Nanobody edits against a Kouleothrix cytoplasmic protein

The target is a cytoplasmic protein from Kouleothrix sp., possibly a single domain of it.

Target sequence: MAYTDDQRQRIAAWIEQKVPRLTAEGCPLCTHASAGYGVERVVVPNLDVPLLAVACRNCGYVMLFNEQAVLGVTT

Starting nanobody, numbered sequentially along the chain: QVQLVESGGGVVQTGDSLMLSCTVSGHTTSVTVYGWFRQTPRKQREFVAAIRRRGGKTIYGNSVKGRFTVSRDNAKNMVYLRMNSLKPEDTAVYFCAVQKFSLNNLEIPEDYDYWGQGTQVTVSS

This is the structural model for those sequences.
């Protein structure tokens, strides 16, 4: 299922706090500063933790984060 | 809720400079991006400039790059557009707008949450 609006805001807040370069300076690969990012949950078979994908909307570069580090343990 | 009010529009001649201001009020701490757009009657809103509230990164539309400068004063909740070397094609209604979600596209009007009413800029030959 897609992230809720609340989860999307918490992801954005985490990025602004921990990885501010993504919004302040743009995509680390293509350097495009304005396209923004998509966010999706990624579940990989046989990987015990879900991942957060942050994808540049200009070039498609996908950054993966440990979802629990970003949103905490969901109950 | 966030409210935006533009000011500083008017009639000027080709080559003149003009500075627009936008006063942002209400829940201003939720704002992540300030943007300027412009519209003529025949066209969709055109991206002009944007500035991030944190860090101050600026982005410009191709038609205004080098001539316009966006800035902001976070303490006063003001955003500015300094327009130099104005041309007749810069004639438009200029709008300020804000985004709350920091991962959105800065150049797409649909990604902005709150809009001002606009101020007319007319550049005569």
């Amino acid at each position: 299922m897609a992230y809720t609006d609340d989860q999307r805001q918490r992801i954005a807040a985490w990025i602004e706090q921990k990885v501010p370069r993504l919004t302040a300076e743009g995509c680390p690969l293509c350097t495009h500063a304005s396209a923004g990012y998509g966010v999706e949950r990624v579940v990989v078979p046989n990987l015990d933790v879900p991942l957060l994908a942050v994808a540049c909307r200009n070039c498609g570069y996908v950054m993966l984060f440990n979802e629990q580090a970003v949103l905490g343990v969901t109950t | 809720q966030v409210q935006l009010v533009e000011s500083g529009g008017g009639v000027v001649q080709t080559g003149d400079s003009l500075m627009l201001s936008c006063t942002v009020s209400g829940h201003t701490t939720s704002v992540t991006v300030y943007g300027w757009f412009r519209q003529t009657p025949r066209k969709q809103r055109e991206f002009v400039a944007a500035i991030r509230r944190r860090g101050g990164k600026t982005i410009y539309g191709n038609s205004v790059k080098g001539r316009f400068t966006v800035s902001r004063d976070n303490a006063k909740n003001m955003v500015y557009l300094r327009m130099n070397s104005l041309k007749p094609e810069d004639t438009a209604v200029y709008f300020c707008a804000v985004q709350k979600f920091s991962l959105n596209n800065l150049e797409i009007p649909e990604d902005y949450d709150y809009w001002g009413q606009g101020t007319q800029v007319t550049v005569s030959s």

All structures and binding outcomes here are computed predictions, not measurements.

1. S102I and L103T change neighbouring residues in the binder's CDR3. S102 hydrogen-bonds to the target's E16, while L103 rests on the target's helix at A12 and I15 and shares a backbone hydrogen bond with its strand residue Y37. The pair likely makes the binder much looser than the baseline, which for now is the starting design. The mutant has no reliable docked position. Isoleucine may crowd the helix, or threonine may be too short and polar to replace leucine.

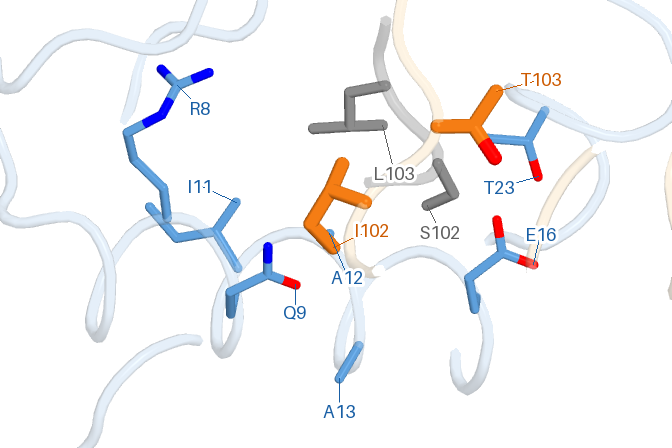
S102I and L103T overlaid on the baseline pose near target A12 and E16, with old side chains gray, new ones orange and target residues blue. The close-ups each come from a single predicted structure, whose polar contacts are dashed; a bond that most other predictions lack is treated as absent in the text.

2. R54I replaces a CDR2 arginine that only grazes the target's E16, and L103V shortens the leucine lying on target A12 and I15. Together they are predicted to shift binding very unfavorably. No dependable pose emerges. Valine keeps the hydrophobic character but may not reach the helix, though R54I could also contribute.

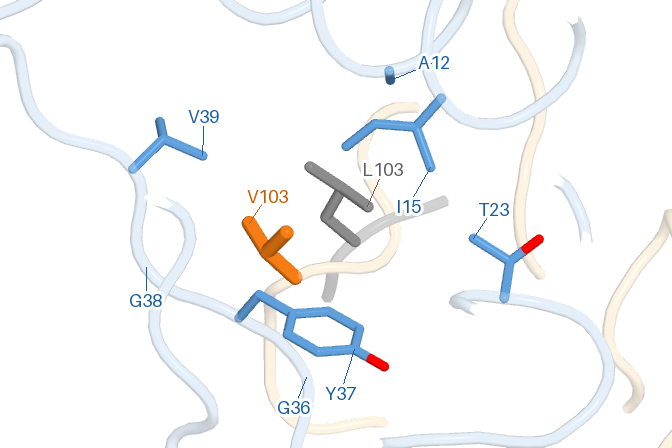
L103V beside target A12, I15 and Y37.

3. R52Y removes a CDR2 arginine that lies against the target's T23 and hydrogen-bonds to its backbone. E107T removes a CDR3 glutamate that hydrogen-bonds to target S34. With both in place, predicted binding falls steeply. The mutant's placement is uncertain. Two long, flexible polar side chains are gone, and their replacements probably cannot reach the same partners.

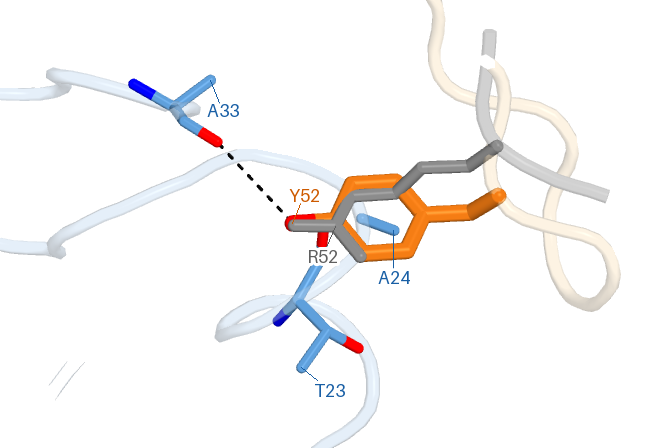
R52Y beside target T23, A24 and A33.

4. I59Y and L103F put aromatic rings in place of two aliphatic side chains. CDR2's I59 sits on the target loop at A33 and S34, and L103 on target A12 and I15. The edits likely give a looser binder than the baseline. No clear binding geometry is found. A rigid ring may fit poorly at either site.

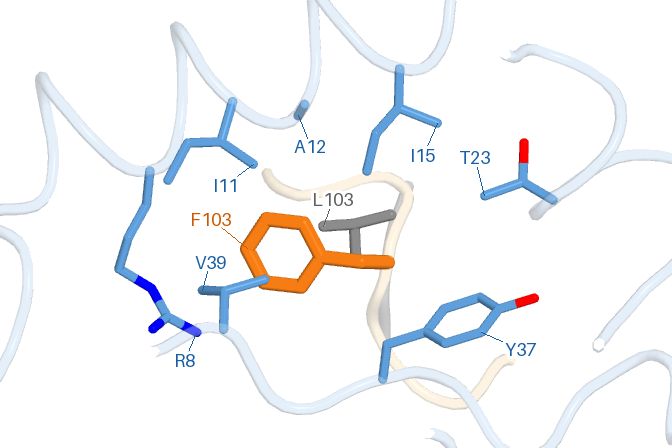
L103F among target I11, A12, I15 and Y37.

5. S102G strips away the side chain bonded to the target's E16, and L103F again replaces the leucine on its helix. The combination shifts modelled binding strongly for the worse, and the complex has no trustworthy arrangement. Glycine may make CDR3 too flexible, adding to any misfit of the phenylalanine.

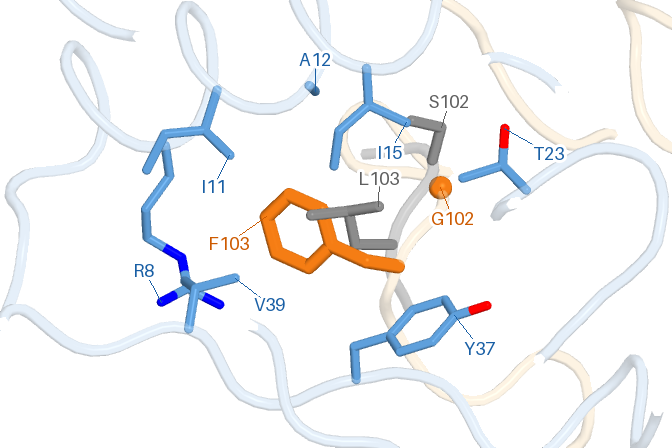
L103F and S102G near target A12, I15 and Y37.

6. R52Y and K57Y replace two basic CDR2 residues, which contact the target's T23 and A24 respectively. With the two tyrosines in place, computed binding drops sharply. The mutant does not settle convincingly on the target. Slender, positively charged side chains plausibly suit this helical segment's backbone carbonyls better than rings do, but neither edit is tested alone.

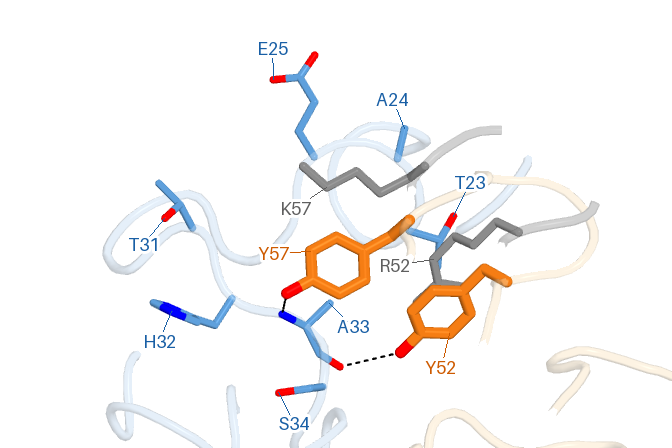
K57Y and R52Y near target T23, A24 and A33.

7. L106P changes a CDR3 leucine that leans on the target's S34 and makes a backbone-to-backbone hydrogen bond with it. This edit likely makes the binder far looser than the baseline. No credible pose remains. Proline has no amide hydrogen and restricts the chain's geometry, so it probably disrupts that backbone pairing.

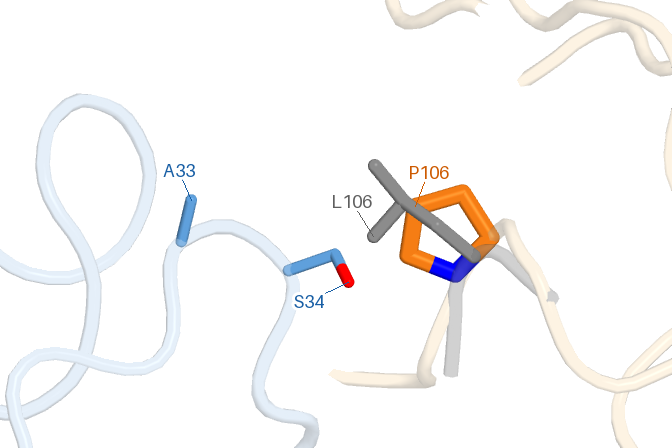
L106P beside target A33 and S34.

8. L103Y, on its own, enlarges the binder's leucine that touches target A12 and I15 and bonds to the Y37 backbone. It is predicted to shift binding unfavorably. The tyrosine keeps those contacts and also packs against target I11, Y37 and V39, while the binder's D111 gains a salt bridge to target R57. However, binder K57, I59 and F101 lose their contacts with target A24, A33 and A12, respectively. The ring seems to gain local packing at the cost of displacing the rest of the binder.

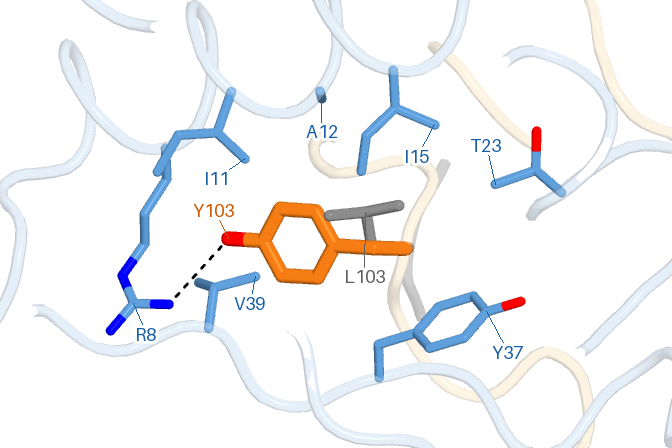
L103Y among target I11, A12, I15, Y37 and V39.

9. D111L replaces a CDR3 aspartate that, in the baseline, only brushes the target's R57. With leucine there, predicted binding falls a long way, and no well-defined complex forms. That is a large effect for so light a contact. The negative charge may help by attracting the arginine, or the aspartate may support the shape of CDR3.

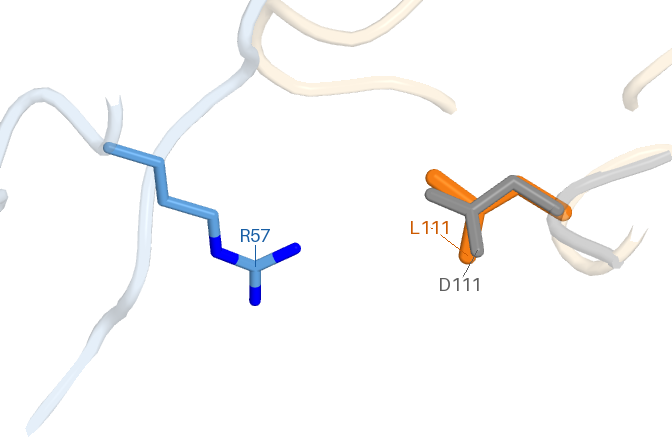
D111L overlaid on the baseline pose beside target R57.

10. S102F swaps the binder's small serine, hydrogen-bonded to target E16, for a large ring. It likely yields a much looser binder than the baseline. The mutant cannot be placed with confidence. There is probably too little room against the target's helix, which would also fit the result of the mutant carrying S102I.

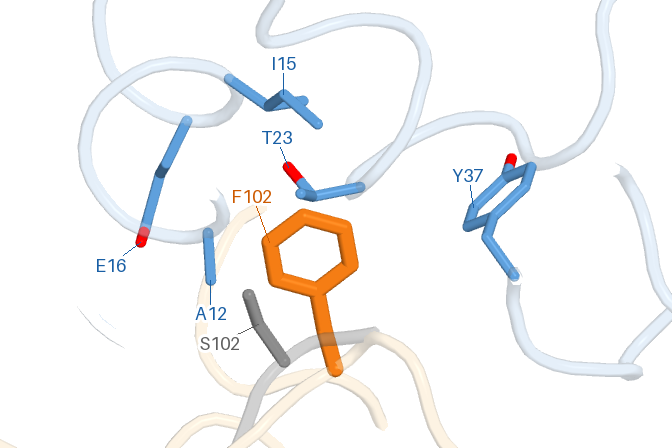
S102F near target A12, I15 and E16.

11. R52Q shortens and neutralizes the binder's arginine on target T23, and L106F enlarges its leucine on target S34. The pair moves computed binding far in the unfavorable direction. The docking is again unreliable. Glutamine may fall short of the T23 backbone, or phenylalanine may disturb the pairing with S34.

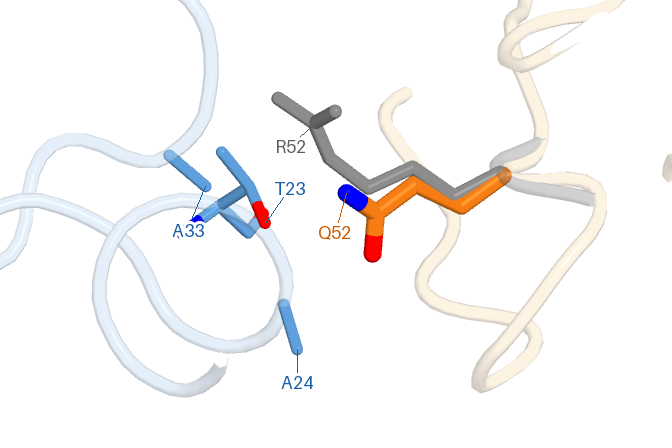
R52Q overlaid on the baseline pose near target T23, A24 and A33.

12. R54T changes only the CDR2 arginine that skims the target's E16. With threonine in place, predicted binding stays about level, and the baseline is retained. T54 has no lasting contact with the target. The arginine therefore seems dispensable, which points to L103V as the likelier cause of the loss in mutant 2.

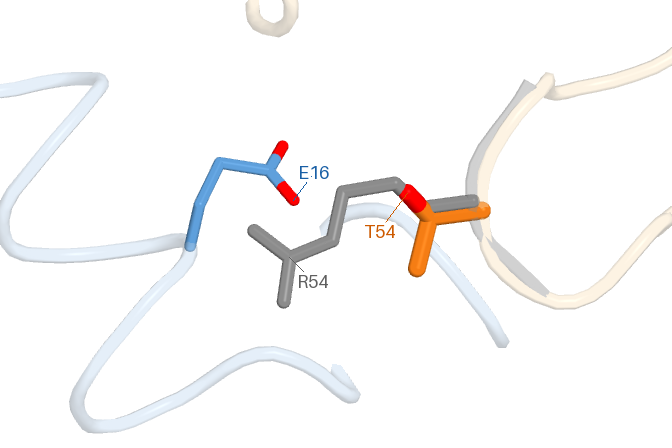
R54T and target E16.

13. S102A and N105D alter two CDR3 hydrogen bonders: S102 bonds to the target's E16, and N105 to the backbone of its A35. Together they likely make the binder tighter than the baseline, and this mutant becomes the new baseline. Both hydrogen bonds disappear, but A102 still touches E16 and D105 still touches A35. The binder's D111 forms a salt bridge with target R57, while its F101 loses contact with target Q9. Small size thus seems to matter more than a hydroxyl at 102. The salt bridge may help, although it also appears in mutant 8, and the gain cannot be assigned to either edit.

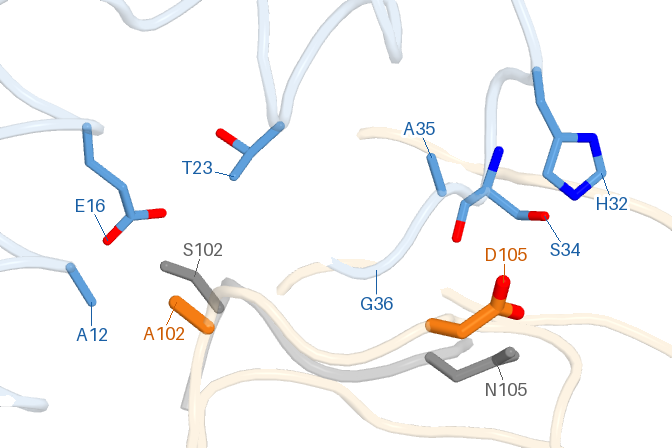
N105D and S102A near target E16, S34 and A35.

14. G55S adds a side chain to a CDR2 glycine that makes no persistent contact with the target. It shifts modelled binding unfavorably. The serine makes no such contact either, so contacts do not explain the result. The loop may need a backbone conformation that glycine adopts more easily.

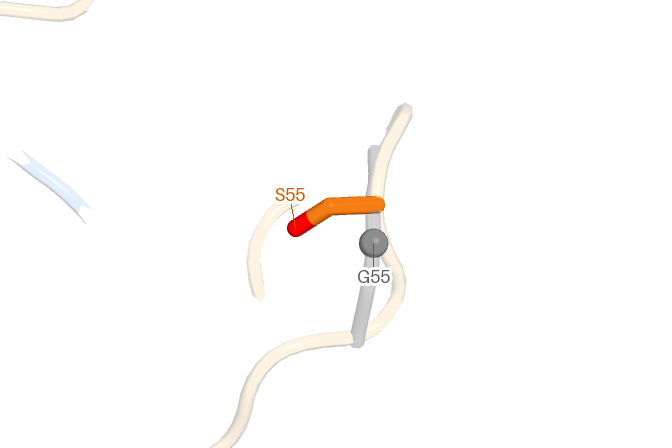
G55S, with no target residue near enough to be drawn.

15. R54G removes the binder's side chain that passes lightly by target E16, and D111V removes the aspartate now salt-bridged to target R57. With both in place, predicted binding falls heavily. The mutant lacks a dependable pose. Since R54T is tolerated and D111L is not, losing the aspartate is the likelier cause, though glycine could also unsettle CDR2.

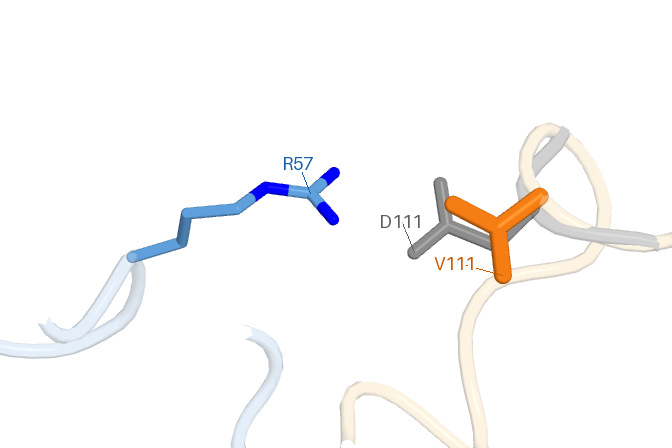
D111V overlaid on the baseline pose beside target R57.

16. A102L enlarges the binder's alanine against target E16, and E107N shortens and neutralizes its glutamate bonded to target S34. The pair likely makes the binder far looser than the baseline. No convincing complex results. Crowding at 102 would agree with S102F, and asparagine may also fail to reach S34.

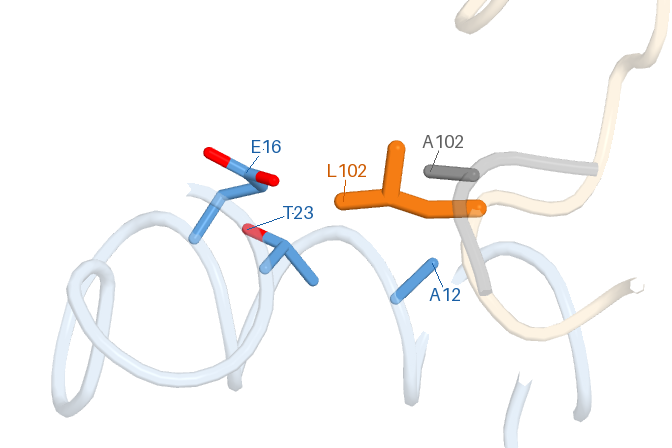
A102L near target A12, E16 and T23.

17. I59L moves the branch point of the binder's side chain on target A33. L103Y replaces the leucine that now packs against target Y37 as well as A12 and I15. Together they are expected to shift binding very unfavorably, and the mutant's position is unresolved. L103Y alone already costs predicted binding in the starting design, so the ring probably contributes, but the added loss could come from I59L or from the changed baseline.

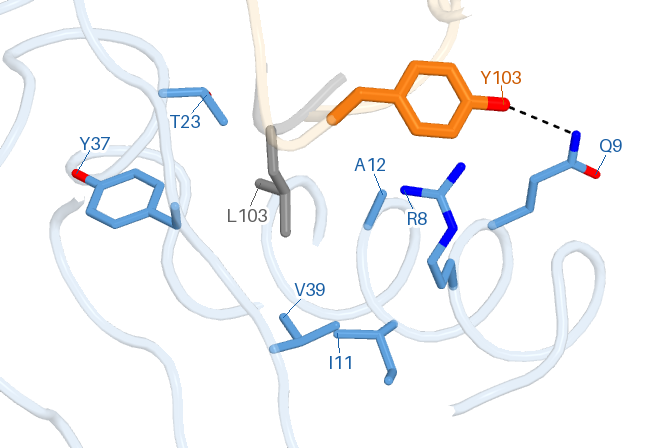
L103Y among target I11, A12, Y37 and V39.

18. K100T replaces a CDR3 lysine that only just reaches the target's Q9. With threonine in place, predicted binding rises, and the edit is carried forward. T100 hydrogen-bonds to Q9 through its backbone. Because the side chain does not make this bond, the benefit is probably indirect: threonine may steady the loop or let it sit closer to the helix.

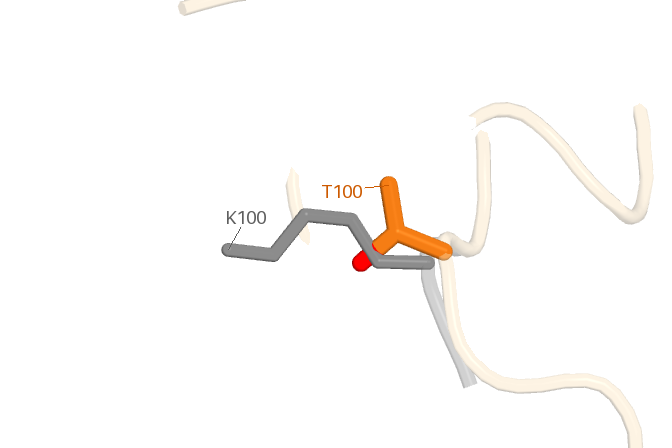
K100T, with no target residue close enough to appear.

The best design is mutant 18, which carries K100T, S102A and N105D. It is predicted to bind far better than the starting nanobody, with moderate confidence in the modelled interface.

Final sequence: QVQLVESGGGVVQTGDSLMLSCTVSGHTTSVTVYGWFRQTPRKQREFVAAIRRRGGKTIYGNSVKGRFTVSRDNAKNMVYLRMNSLKPEDTAVYFCAVQTFALNDLEIPEDYDYWGQGTQVTVSS

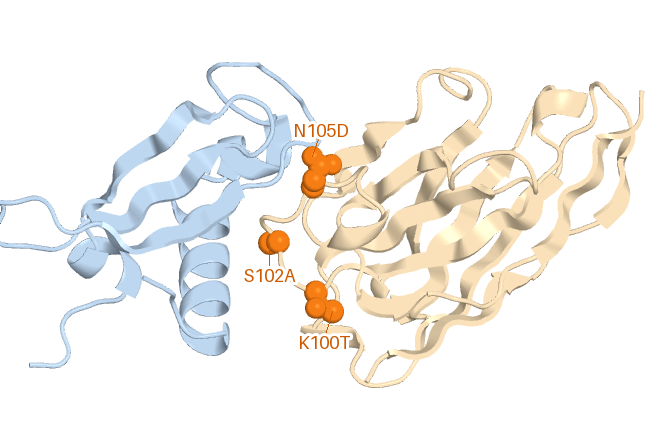
The final complex, with the target pale blue, the binder pale orange and the side chains that differ from the start as orange spheres.

The predictions favor a binder whose CDR3 carries most of the interface. Along the target's helix, they favor threonine over lysine at binder position 100, a small alanine or serine at 102 against target E16, and leucine at 103 against target A12, I15 and Y37. The binder's F101, never edited, covers target R8 and A12. Further along CDR3, D105 touches target A35, L106 and E107 hold target S34, and the acidic D111 pairs with target R57.

In CDR2, the preferred design keeps the long, basic R52 and K57. Both hydrogen-bond to the target's backbone at T23, and K57 also does so at A24 and A33, with binder I59 resting on A33. These three positions and E107 are changed only in double mutants, so their individual importance is less certain. Binder position 54 tolerates threonine.

The predictions argue against bulk at binder position 102, aromatic or shorter side chains at 103, proline at 106, hydrophobic residues at 111 and serine in place of G55. Extra contacts at one position do not appear to pay when they cost the fit elsewhere.